# Reading a minibinder interface on lumazine synthase

The target is 6,7-dimethyl-8-ribityllumazine synthase from Akkermansiaceae, an enzyme of riboflavin biosynthesis. Its site consists mostly of helices and adjoining loops, approached by an 88-residue helical minibinder.

Target sequence: MSSARITIVASRYNEQYTDALIENCIQELDIIMPGTRIEIVRVPGAYEVPVAVKRSIVLADKQPRVVIALGVIIKGSTDHADLIGASVTHSLQQIALDTLVPVIHEVILVNDEKQAFARCIGSALNRGREAARAATAMLELIEQPK

Starting binder: SAAALQALQAFRNIRFARTNIKTSKHFIGVLENSPDKSEANKRQLEATKELVKTLEGLLKENEALLDKMPVKFDRAEIYQAIEDAEKQ

Modelled complex:
Amino acid sequence: MSSARITIVASRYNEQYTDALIENCIQELDIIMPGTRIEIVRVPGAYEVPVAVKRSIVLADKQPRVVIALGVIIKGSTDHADLIGASVTHSLQQIALDTLVPVIHEVILVNDEKQAFARCIGSALNRGREAARAATAMLELIEQPK
Amino acid sequence: SAAALQALQAFRNIRFARTNIKTSKHFIGVLENSPDKSEANKRQLEATKELVKTLEGLLKENEALLDKMPVKFDRAEIYQAIEDAEKQ
């Protein structure tokens, strides 16, 4: 039984869009790398994503080769969404640098549900499919013979 | 095996379709309740309704594929069969 090769850590908040983001990511992974084992970890919101990513890397019996972080933050009338987005971005980059495990960051910040739909379902701007492509590229990089 | 990979593909297509239908129907509600009465909004609403029809077709197609398979697999068994074949 092989260990998990790719771990997806995804928030639940805005699940009507976040669930589609996840499924489009998985669908693209299935197209590019059929049969790849994917572990999925769900957390309440975007703020909880970095700690779950770090736990998935540091505390796992077998370290994932790549982690994909997914979430949807819909900007309100305040700056709090921007602050959460910045905190997640910084934390995920630091985790990747500290562990040398690639972390694909698609915890997306959008202005409204129209943008959320375009990023989660649309063909041209699909961030889930882009995350799968980025993860595959990083996996190929780290598995190249020296 | 080929049968295990086909079953996994069908399961994933069903889950993909169900999830995207749910999201698209939610978004249809958003568009229908919008004060935006522009022709662009109306076209997007109709396009999203047509997307739902396409996804419903995908769902039925893959459900039929699973129903016709000689052996029913759960997801864990599919992953195990693929791993076993790779160790050969």

All structures and binding effects here are computed, so they are plausible estimates rather than measurements. Each design is made from, and compared with, the current lead, initially the starting binder. Residues are the binder's unless assigned to the target.

## Helix 1 along the target's helices

Q: Q9 has no steady target contact, and N13 only grazes target Q27. What do Q9L and N13L do?

A: Predicted binding is improved, and both mutations carry forward. L9 packs against target D30 and P34, L13 against target Q27, and nearby L5 and L8 reach the target's P34–G35 loop. The leucines probably extend the buried surface, though their individual shares are unknown.

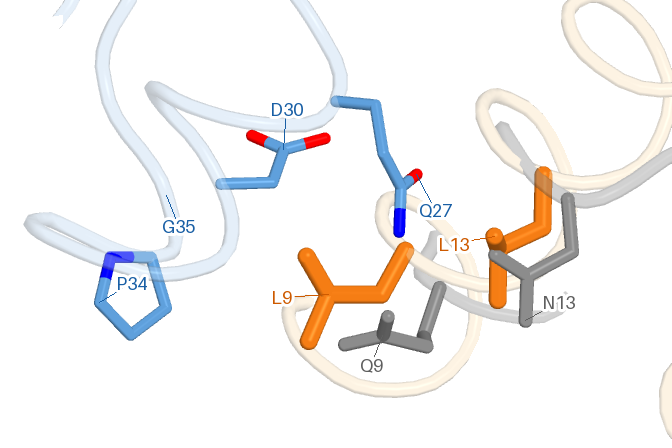
Q9L and N13L near target Q27, D30, P34 and G35, with old side chains gray, new ones orange and target residues blue. Dashes in these pictures mark polar contacts in a single prediction; the text follows the consensus of the predictions, so the two can differ.

Q: N20 hydrogen-bonds to target N24 and touches target I121. H26 lies against target Q16 and Y17 and hydrogen-bonds to target E113. What follows from N20T with H26Y?

A: The modelled interface deteriorates. Y26 keeps the histidine's partners, but T20 retains only target I121. Losing the hydrogen bond there may contribute.

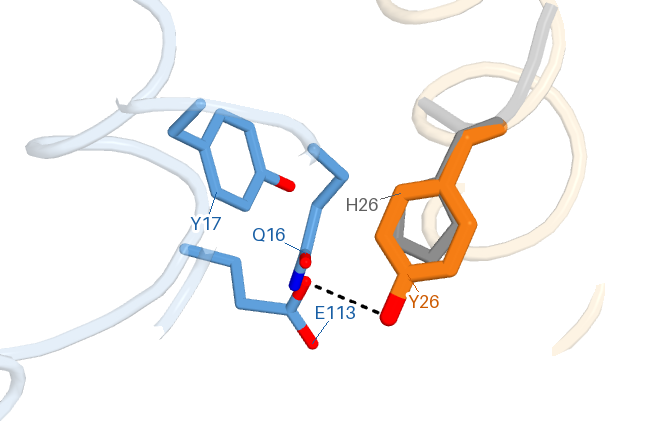
H26Y beside target Q16, Y17 and E113.

Q: What if H26Y, at that same spot, is paired with L66G, in a loop without steady target contact?

A: This is a predicted gain, and both mutations join the lead. Y26 packs on target Q16 and Y17, now hydrogen-bonding to the glutamine, while R75 reaches target Q27 and I31. G66 makes no steady contact, so any effect is presumably indirect, perhaps through loop flexibility.

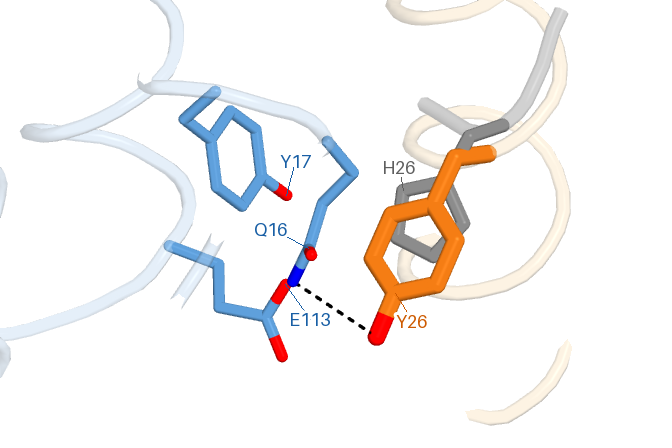
H26Y with target Q16, Y17 and E113.

## Helix 3, the target's serine loop and contacts elsewhere

Q: R12 forms a salt bridge with target D30 and contacts target I26 and Q27. E86 rests on target G122 and hydrogen-bonds to target S123's side chain and backbone. How do R12M and E86M fare?

A: Predicted binding is sharply reduced. M12 merely packs on target D30, and M86 on target F117, A118 and G122. Methionine's nonpolar contact apparently cannot replace the salt bridge and hydrogen bonds.

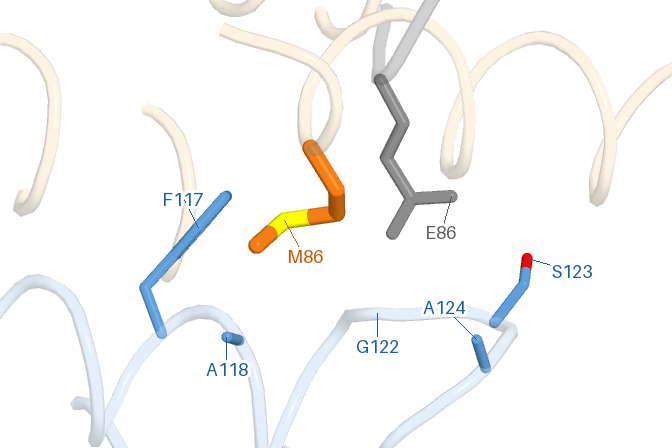
E86M among target F117, A118 and G122–A124.

Q: Y26 engages target Q16 and Y17, and E86 holds target S123. What happens with Y26M and E86K?

A: A large predicted loss results. M26 packs only on target Q16, and K86 skims the target's G122–A124 loop. Both positions lose hydrogen bonding, a likely cause: lysine cannot accept hydrogen bonds as glutamate does.

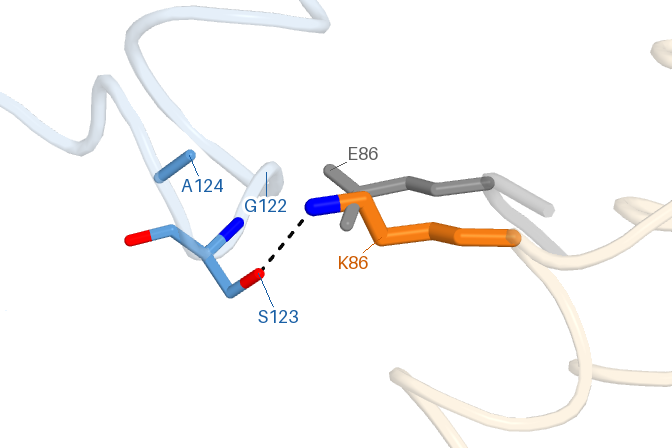
E86K beside target G122, S123 and A124.

Q: L31 brushes target K114, while E86 bonds to target S123. What do L31Q and E86S bring?

A: Predicted binding is reduced. Q31 remains marginal, and N41 loses its hydrogen bond to target K114. S86 seems too short to grip the loop, even though E83 picks up a bond to target S123.

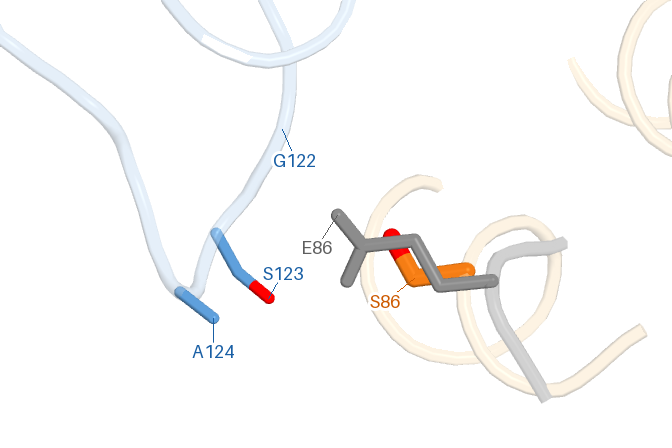
E86S beside target G122, S123 and A124.

Q: Y79 packs against target R129, and E86 against the target's serine loop. What is the effect of Y79H with E86R?

A: The modelled interface deteriorates despite new hydrogen bonds, from H79 to target Q27 and from R86 to target N24 and I121. R86 sits near target R129, so charge repulsion may add to the cost of losing its bonds to target S123.

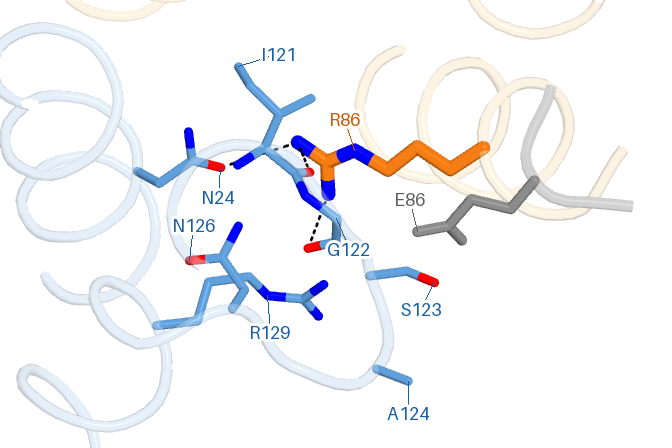
E86R near target N24, I121–A124 and R129.

Q: R15 forms a salt bridge with target E23, and Y79 leans on target R129. How do R15M and Y79V compare?

A: They give a predicted loss. Both new side chains scarcely reach the target, and R75 gives up its hydrogen bond to target Q27. The missing salt bridge is a plausible cause, though valine's small size may also matter.

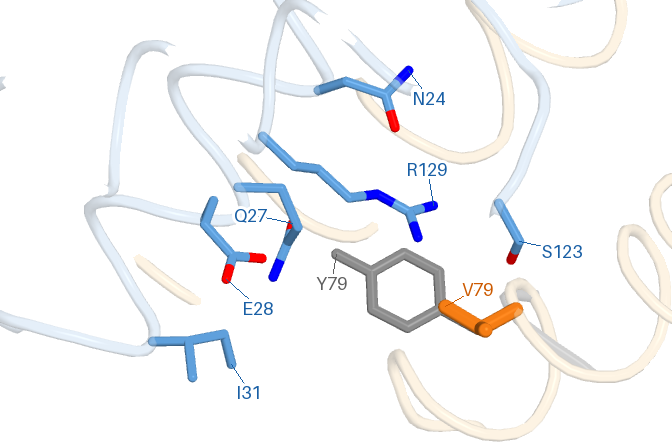
Y79V near target Q27, I31, S123 and R129.

Q: T48, on helix 2, lightly touches target F117, and E86 bonds to target S123. What about T48S with E86S?

A: Predicted binding is reduced. S48 stays peripheral, while S86 again loses hold of the loop, making that the likelier explanation.

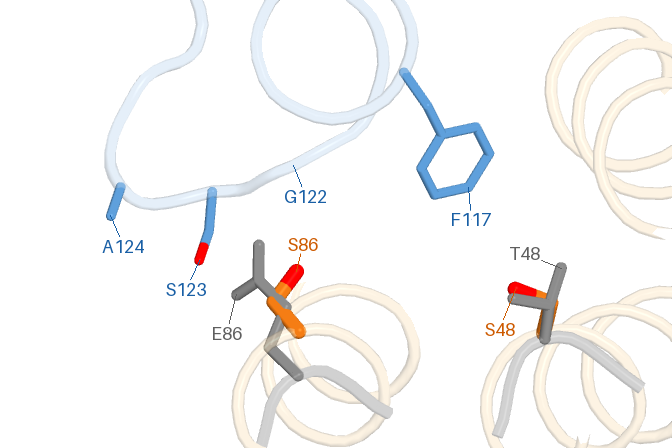
E86S and T48S with target F117 and G122–A124.

Q: T19 nestles against target D19, A20 and E23. What happens when T19S accompanies E86S, which replaces the partner of target S123?

A: The modelled interface deteriorates. S19 keeps only target E23, suggesting that threonine's methyl group fills useful space. S86 again barely reaches the loop, so the costs cannot be separated.

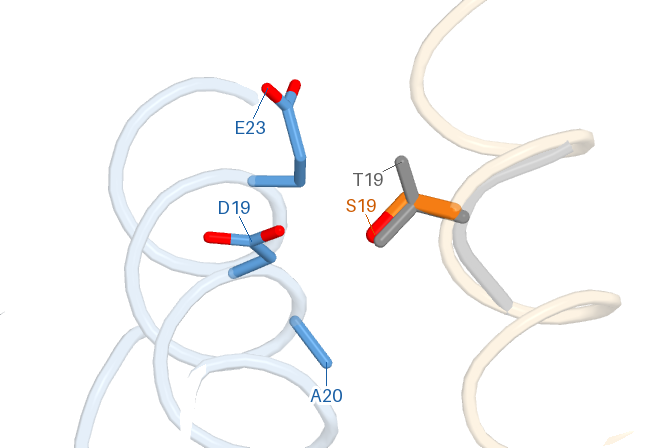
T19S beside target D19, A20 and E23.

## Polar contacts across the site

Q: R12 pairs with target D30 and hydrogen-bonds to target Q27 through a backbone contact, while L13 now only grazes that glutamine. What do R12H and L13Q do?

A: The result is a predicted loss. H12 hydrogen-bonds to target D30 and Q13 to target Q27, but the binder shifts, and R75 and Y79 lose their contacts. Shorter, mostly neutral histidine is probably a poor substitute for arginine's salt bridge.

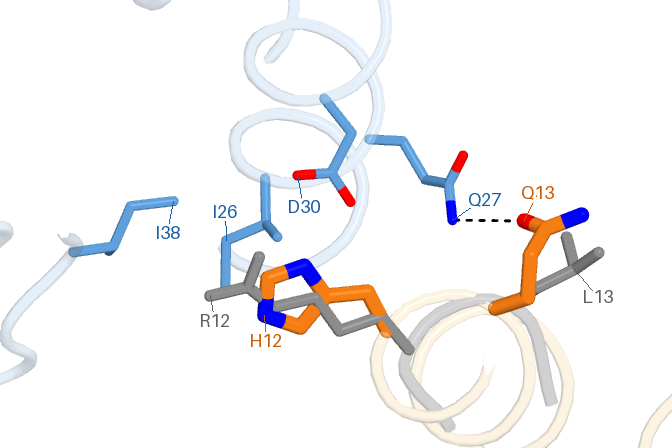
R12H and L13Q near target I26, Q27, D30 and I38.

Q: Loop residue D36 forms a salt bridge with target K114, and N41 on helix 2 hydrogen-bonds to the same lysine. What follows from D36K and N41Y?

A: Predicted binding is greatly reduced, and the binder's placement becomes too uncertain to read contacts. Plausibly, K36 repels the target lysine and bulky Y41 crowds it.

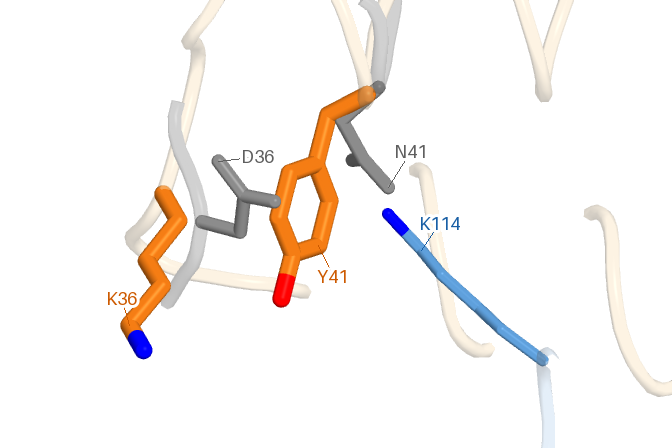
D36K and N41Y near target K114, with the variant laid onto the earlier design's pose.

Q: Y26 covers target Q16 and Y17, and E86 bonds to target S123. How do Y26D and E86A fare?

A: The modelled interface deteriorates badly. D26 hardly touches target Q16, A86 packs on target F117 instead of the loop, and D36 and N41 release target K114. Removing both the ring and the glutamate's hydrogen bonds likely loosens the wider interface.

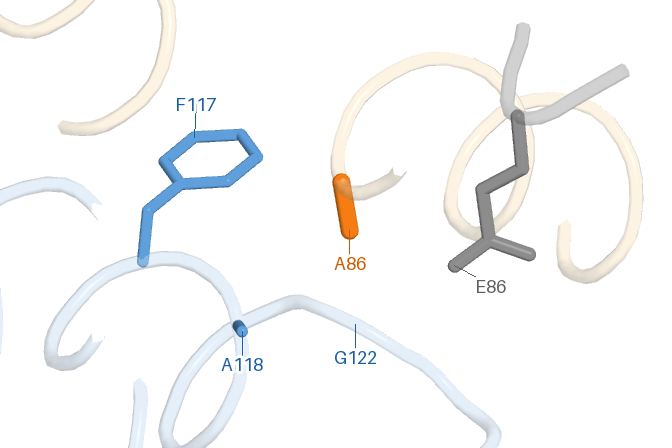
E86A near target F117, A118 and G122, with the old binder laid onto the new pose.

## The rim and the supporting helices

Q: L5 touches target G35, and Y79 touches target R129. What do L5I and Y79W change?

A: Predicted binding is essentially unchanged, so the current lead stays. I5 keeps the same contact, while W79 adds packing on target Q27 and I31 and a hydrogen bond to target N24. More contact evidently need not mean a predicted gain.

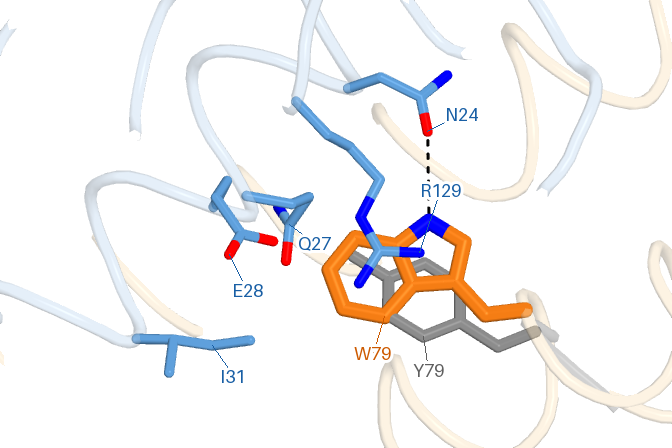
Y79W among target N24, Q27, E28, I31 and R129.

Q: Neither N62 on helix 2 nor D74 on helix 3 steadily contacts the target. What comes of N62M and D74Y?

A: Predicted binding is improved, and both are kept. Neither new residue makes steady contact, but Y79 gains target I31 and E86 bonds to target A124's backbone. Helix 3 may sit better, though the contacts do not show why.

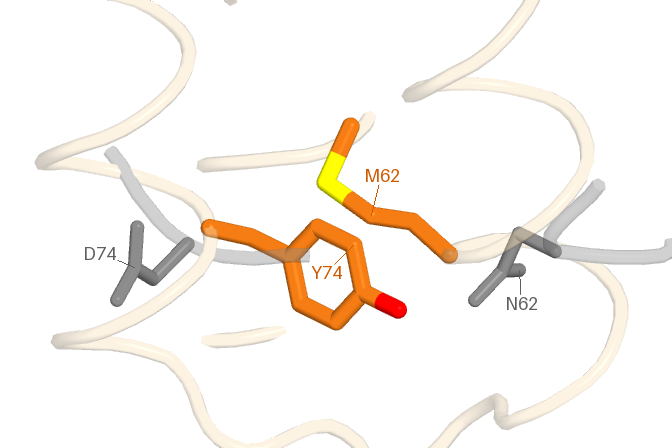
N62M and D74Y, with no target residue close enough to draw.

Q: N20 now only packs on target I121, and Y79 lies against target I31 and R129. What do N20T and Y79Q do?

A: Predicted binding holds about level, and neither is adopted. T20 preserves its packing, while Q79 barely meets the target. Position 79 appears tolerant, and N20 here has no hydrogen bond to lose, unlike in the earlier N20T design.

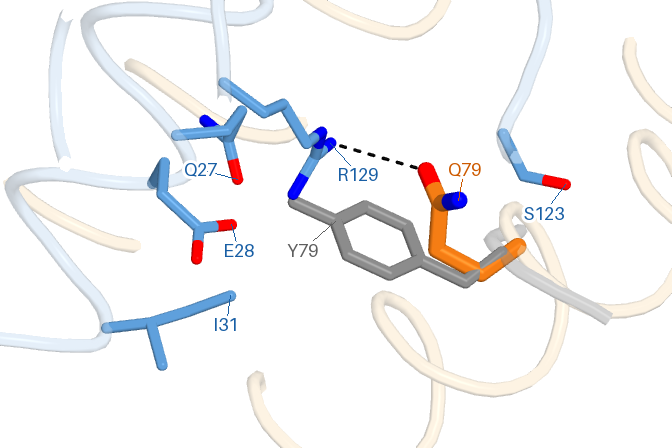
Y79Q near target Q27, E28, I31, S123 and R129.

## What the target wants

The best design carries Q9L, N13L, H26Y, L66G, N62M and D74Y. Its predicted binding is greatly improved over the start, and its interface is modelled with confidence.

Final binder: SAAALQALLAFRLIRFARTNIKTSKYFIGVLENSPDKSEANKRQLEATKELVKTLEGLLKEMEALGDKMPVKFYRAEIYQAIEDAEKQ

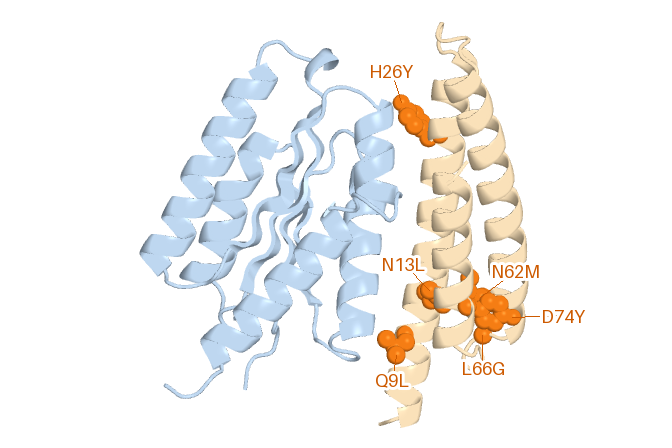
The final complex, with the target pale blue, the binder pale orange and side chains that differ from the start as orange spheres.

Because mutations come in pairs, preferences at single positions are inferences. Along helix 1, the predictions favor arginines at 12 and 15 facing target D30 and E23, leucines at 9 and 13, threonine at 19, and an aromatic ring at 26 against target Q16 and Y17. F16, T23 and F27, never varied, supply central packing on target residues including Q27, Y17 and F117.

Elsewhere, they favor acidic D36 and small, polar N41 beside target K114, and glutamate at 86 to hydrogen-bond with the target's S123–A124 loop; every design replacing that glutamate shows a predicted loss. R75 and I82 support helix 3, while position 79 allows some variety. The predictions argue against trading salt bridges for nonpolar contact, shortening side chains that reach polar partners, and placing positive charge near target K114 or the serine loop.